# Nanobody mutations against a phage terminase small subunit

This site on the terminase small subunit of an Enterobacteriaceae phage posed a problem of mixed chemistry. Its mostly helical surface set aromatic and aliphatic side chains among acids, bases and amides, so a binder had to cover nonpolar groups while accommodating charges of both signs. All structures and binding outcomes described here came from computational prediction, and none was measured.

Target sequence: MMVTPAKRWQREQQALRKLREGKQMSGTAQDRRAAEFDLELDRRSLSEAGESHALRAEIKRDKLLPKWLPQVRRYLDAGEVYPYPPLVWCAIWLFDVGDFDAGIDYALKAIEQQQPMPENFASSMGAFVADTVREWAEGEYAAGRSVEPYFSRVFQLVTESWRLHEEITAKYYKLAAQLALRGEDGLQAKPTAFSNLDQLERAQELLQKASSTSKKAGVGTLLDKVTARIRALSRE

Starting nanobody (VHH): EVQLVESGGGVVQPGGSLRLSCVASRITIQYMPMAWYRQTPGNQRDWLATIYAGGIIEYADSVKGRFTVSRDNAKNTVYLQMNSLRPEDTALYYCRDYFLGYWGQGTLVTVSS

Numbering runs sequentially along each chain and follows no antibody scheme. All mutations were in the binder, and each mutant was compared with the parent sequence, meaning the best design up to that point.

## Thr28Asp

Thr28, in CDR1, only grazed the target's Asp198 and Gln199. Swapping in aspartate gave a much weaker predicted binder, and the mutation was dropped. The mutant had no reliable pose, but a new carboxylate near Asp198 would plausibly have been repelled.

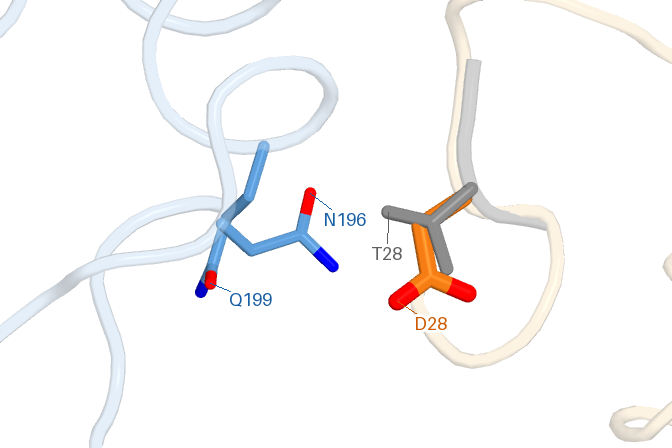
Thr28Asp near target Asn196 and Gln199, with the mutant laid onto the parent's pose, the old side chain in gray, the new one in orange and target residues in blue. These views use one predicted model apiece and draw its polar contacts as dashes; a bond that most other predictions lack is treated as absent in the text.

## Ala53Pro

Ala53, in CDR2, made glancing contact with the target's Glu148. The computed verdict on Ala53Pro was a greatly improved binder, and it became the parent sequence.

Pro53 itself only brushed Glu148 and Arg182. The larger changes appeared in CDR1, where Arg26 gained a salt bridge to target Asp198, though it also came near the like-charged Arg202, and Tyr31 settled against target Gln199. Proline restricts the backbone, so it may have steadied CDR2 in a shape that seated the whole binder better.

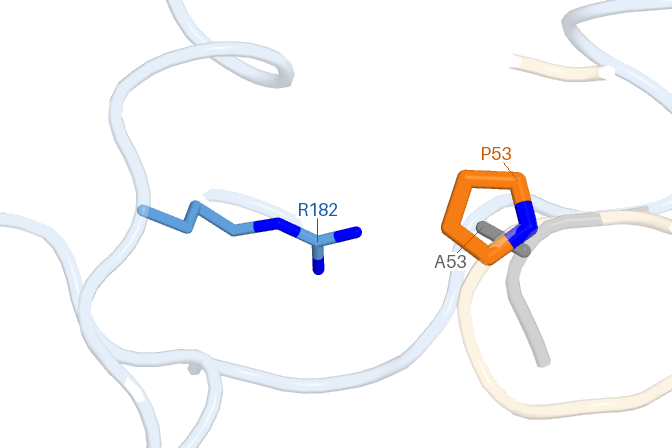
Ala53Pro beside target Arg182.

## Glu58Gln

Glu58, in CDR2, lay against the target's Pro149 and formed a salt bridge with Arg153. For predicted binding, Glu58Gln was far inferior to the parent sequence and was discarded. Gln58 lost the bridge and kept only a faint contact with Pro149. Because the two side chains are nearly the same size, the negative charge was probably what mattered.

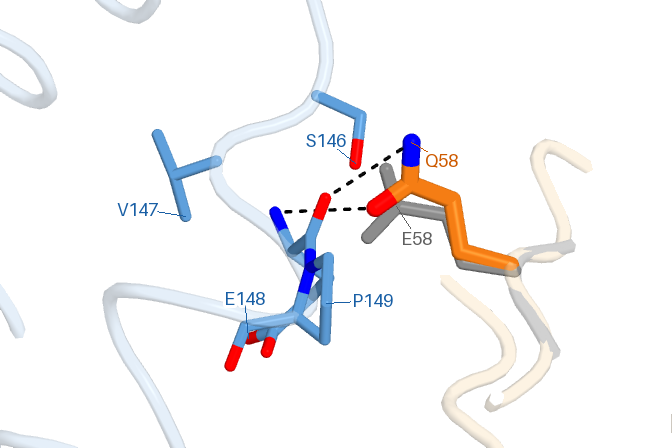
Glu58Gln with target Ser146, Val147, Glu148 and Pro149, the parent laid onto the mutant's pose.

## Arg96Pro

Arg96, in CDR3, formed a salt bridge with the target's Glu160. With Arg96Pro, the modelled binder held the target much less firmly, so arginine stayed.

Pro96 made no consistent contact. Elsewhere, Arg26 lost a backbone hydrogen bond to target Arg202, and Tyr31 left Gln199. A new salt bridge from binder Asp97 to Arg202 and packing of Arg26 on Asp198 evidently did not compensate. Both the missing charge pair and a distorted CDR3 base could have contributed.

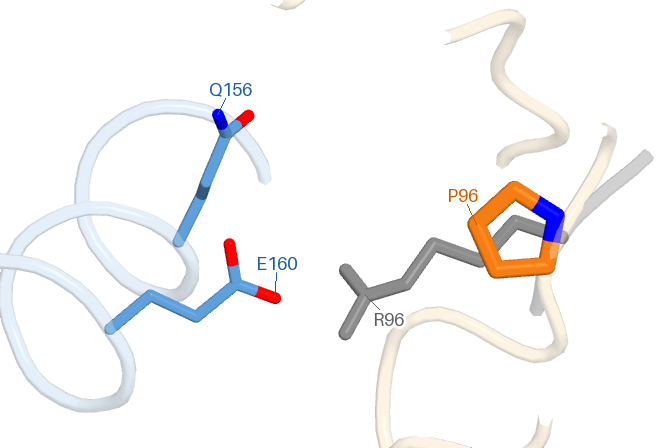
Arg96Pro with target Gln156 and Glu160.

## Ile56Phe/Leu100Lys

Ile56, in CDR2, rested on the target's Glu148, while Leu100, in CDR3, nestled among Arg202, Glu205, Leu206 and Lys209. The double mutant was predicted to bind far worse, and neither mutation was kept.

No dependable pose emerged. Phenylalanine might have crowded CDR2, and lysine would have brought positive charge near Arg202 and Lys209, but this mutant could not separate the two effects.

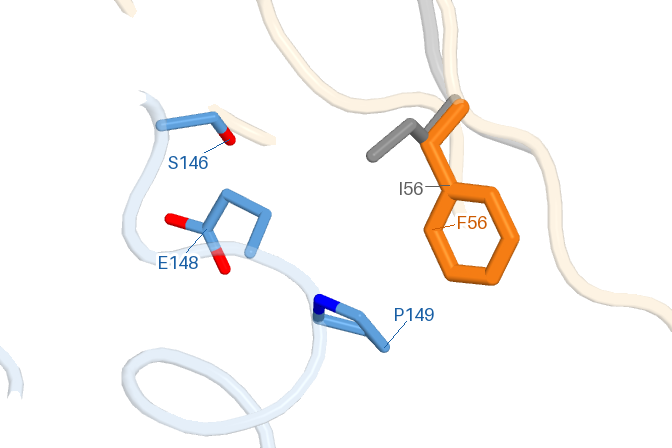
Ile56Phe with target Ser146, Glu148 and Pro149, the double mutant laid onto the parent's pose.

## Leu100Ile

This mutation changed only Leu100, which lay against target Leu206 and the long side chains of Arg202, Glu205 and Lys209. It was predicted to be strongly detrimental to binding and was rejected.

The pose was again uncertain. Isoleucine matches leucine in size and hydrophobicity but branches closer to the backbone, which suggested that this position depended on shape as well as nonpolar character.

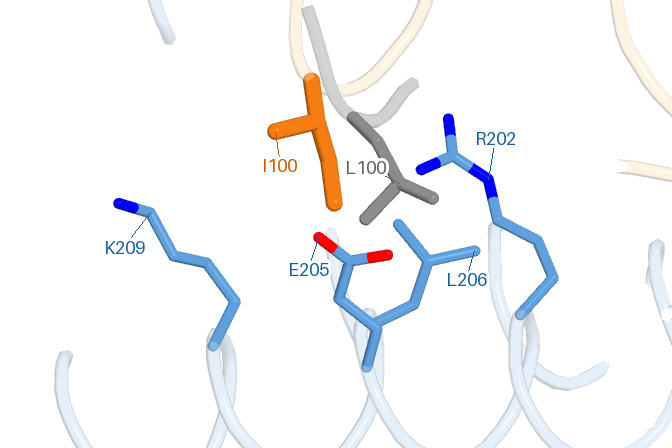
Leu100Ile among target Arg202, Glu205, Leu206 and Lys209.

## Arg26Ser

Arg26, in CDR1, formed salt bridges with the target's Asp198 and Glu201, and a backbone hydrogen bond with Arg202, whose positive charge lay close by. Swapping in serine left a much weaker predicted binder with no settled pose, so Arg26 was retained. Serine has neither the reach nor the charge to engage those acids, and their attraction had probably outweighed any repulsion from Arg202.

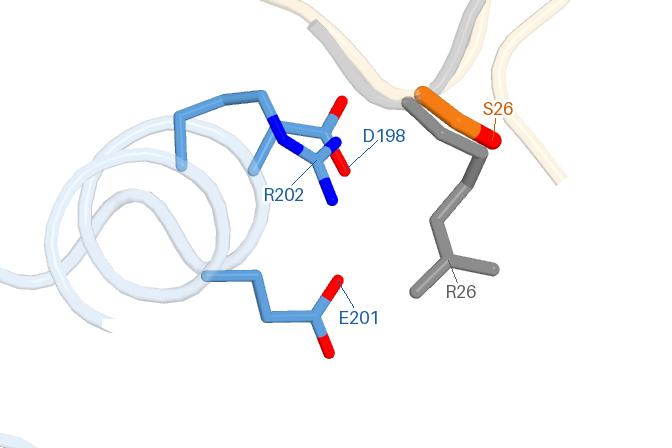
Arg26Ser with target Asp198, Glu201 and Arg202.

## Tyr52Trp

Tyr52, in CDR2, covered the target's Glu148, Pro149 and Ser152. The computed verdict on Tyr52Trp was a severely impaired binder, and the parent sequence stood. The mutant could not be placed with confidence. One possibility was that the wider indole did not fit the space that tyrosine had filled.

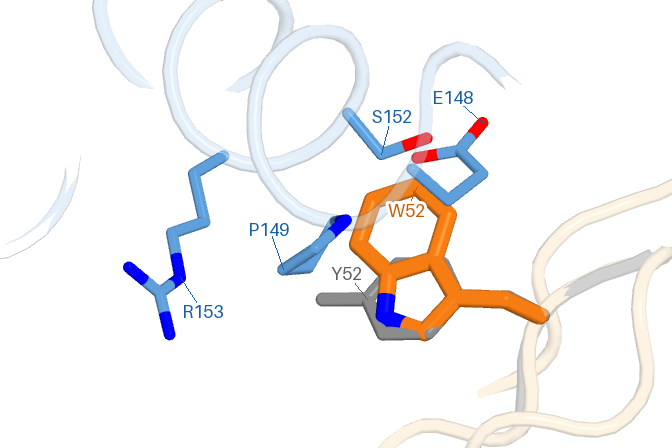
Tyr52Trp with target Glu148, Pro149, Ser152 and Arg153, the mutant laid onto the parent's pose.

## Pro33Lys

Pro33, in CDR1, sat against the target's Ser152. In predicted binding, Pro33Lys fell far below the parent sequence and was set aside.

Lys33 made a salt bridge with target Glu160 and a backbone hydrogen bond with Gln156, but it did so in a different pose. These attractive contacts apparently came at the cost of the original fit.

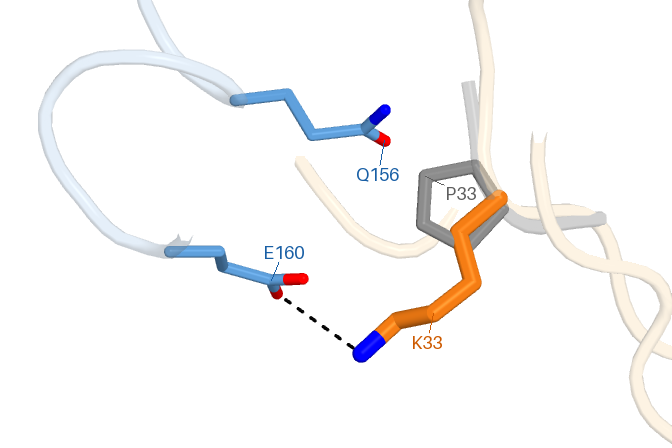
Pro33Lys with target Gln156 and Glu160, the parent laid onto the mutant's pose.

## Pro33Phe

Here the same proline against target Ser152 was replaced by an aromatic residue. With Pro33Phe, the binder was expected to hold the target much less firmly, and proline remained.

No convincing pose was found. Since both a charged and a nonpolar replacement fared poorly, the position probably needed proline's compactness, its backbone constraint, or both.

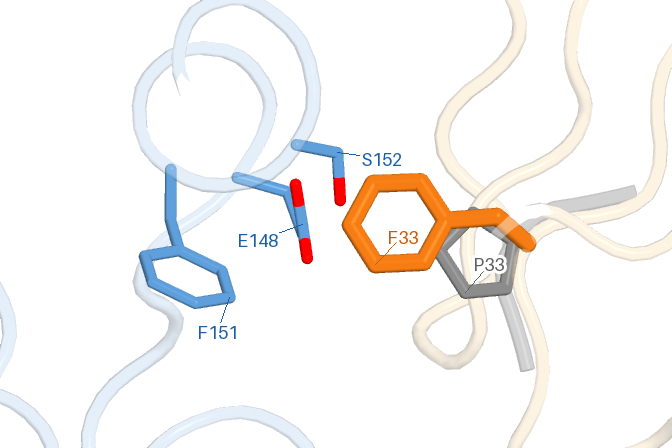
Pro33Phe with target Glu148, Phe151 and Ser152, the mutant laid onto the parent's pose.

## Met32Tyr

In the parent sequence, Met32 of CDR1 only skimmed the target's Ala180 and Leu206. The Met32Tyr mutant was predicted to bind better and became the new parent sequence.

Tyr32 packed against Leu206, its ring presumably covering nonpolar surface that methionine had left loosely filled. Binder Arg26 and Pro53 also gained packing on Asp198 and Glu148, respectively, while Ile56 lost its packing on Glu148 and Leu100 drew away from Lys209.

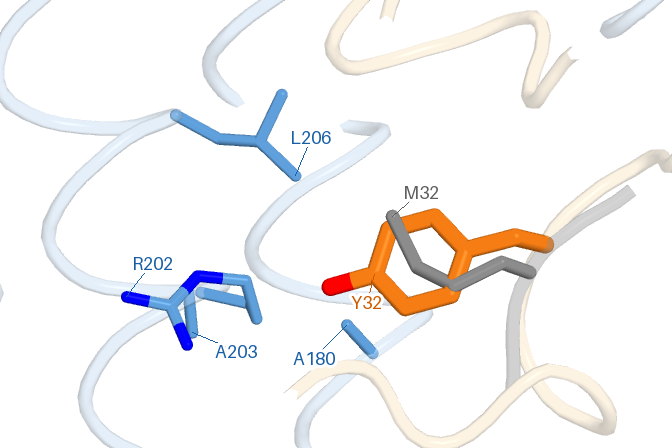
Met32Tyr with target Ala180, Arg202, Ala203 and Leu206.

## Tyr98Leu/Phe99Trp

In CDR3, Tyr98 lay against the target's Gln156 and hydrogen-bonded to it. Phe99 occupied a largely nonpolar patch formed by Phe151, Ser152, Phe155, Ala176 and Leu206. Together, the mutations were predicted to be beneficial for binding, and both were carried forward.

Leu98 still packed on Gln156 but gave up the hydrogen bond. Trp99 kept the nonpolar contacts, extended to Leu179 and hydrogen-bonded to Ser152. Binder Leu100 regained Lys209, while Tyr31 lost packing on Ala180. Fuller occupation of the patch by tryptophan was a plausible explanation, although neither mutation was tested alone.

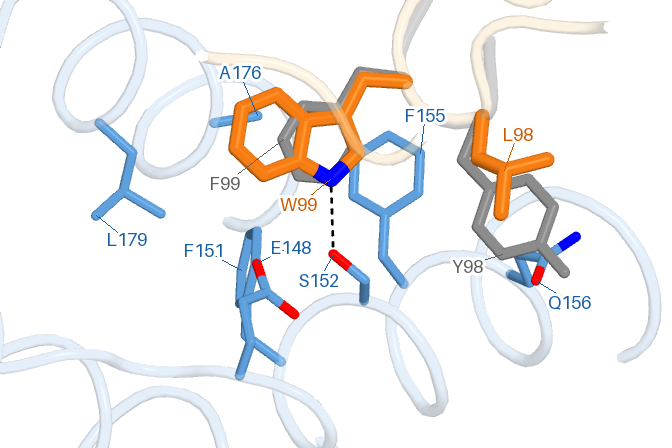
Tyr98Leu/Phe99Trp with target Glu148, Phe151, Ser152, Phe155, Gln156, Ala176 and Leu179.

## Leu98Trp

Leu98 rested against the target's Gln156. Swapping in tryptophan gave predicted binding much like that of the parent sequence, so leucine stayed. Trp98 contacted Ser152 as well as Gln156, suggesting that the position had room for a larger residue but gained little from it.

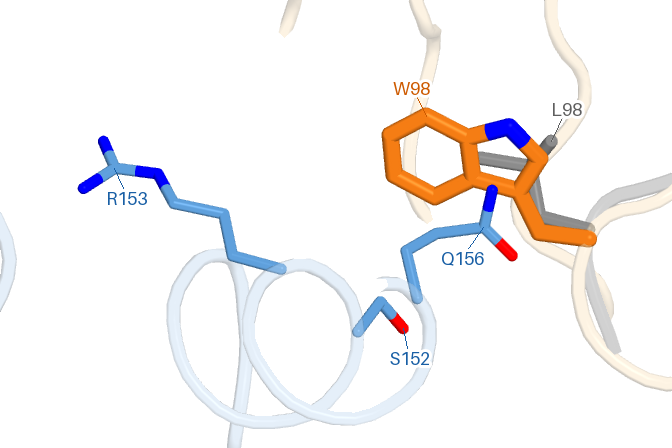
Leu98Trp with target Ser152, Arg153 and Gln156.

## Tyr31Phe

Tyr31, in CDR1, leaned on the target's Gln199. The computed verdict on Tyr31Phe was a roughly equivalent binder, and the mutation was not adopted. Phe31 preserved the contact, so the hydroxyl appeared to add little.

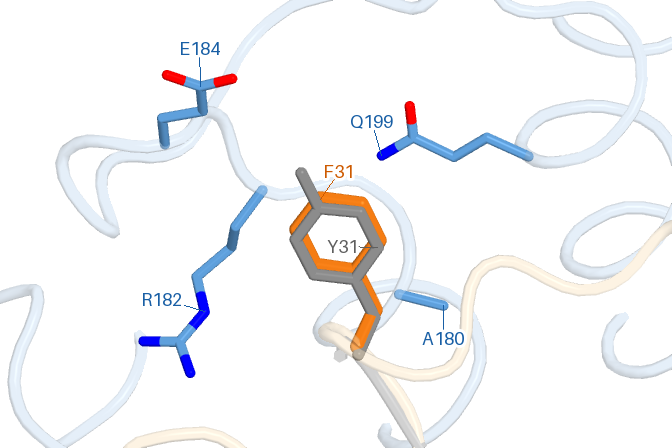
Tyr31Phe with target Ala180, Arg182, Glu184 and Gln199.

## What the predictions favored

The best design carried Met32Tyr/Ala53Pro/Tyr98Leu/Phe99Trp. It had a confidently modelled interface and was predicted to bind far better than the starting nanobody.

Final sequence: EVQLVESGGGVVQPGGSLRLSCVASRITIQYYPMAWYRQTPGNQRDWLATIYPGGIIEYADSVKGRFTVSRDNAKNTVYLQMNSLRPEDTALYYCRDLWLGYWGQGTLVTVSS

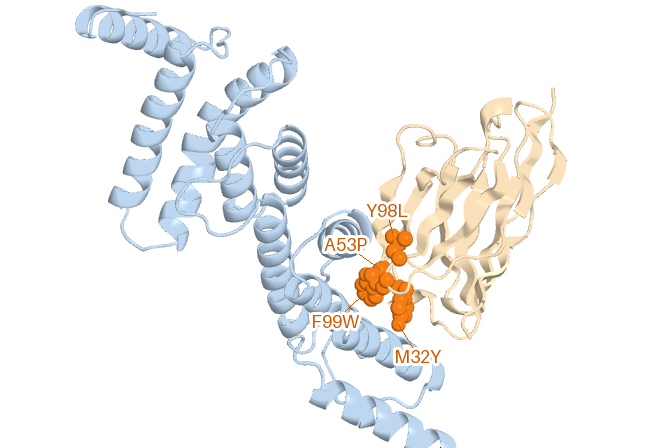
The final complex, with the target in pale blue, the binder in pale orange and side chains that differ from the start as orange spheres.

The predictions favored a nonpolar core made of binder Trp99 in the patch around target Phe151, Phe155, Ala176 and Leu179, with Tyr32 and Leu100 against Leu206 and Arg202. Around it they favored complementary charges: binder Arg26 facing Asp198 and Glu201, Glu58 facing Arg153, and Arg96 facing Glu160. Binder Tyr37 and Tyr102 hydrogen-bonded to Gln156 and Glu205, respectively, but were never mutated.

Shape appeared to matter at binder Pro33, Tyr52 and Leu100, and proline was preferred to alanine at 53. There was more freedom at 31, which took tyrosine or phenylalanine, and at 98, which took leucine or tryptophan. The predictions argued against an acid at 28, removal of the paired charges, larger residues at 33 or 52, and the β-branched isoleucine at 100.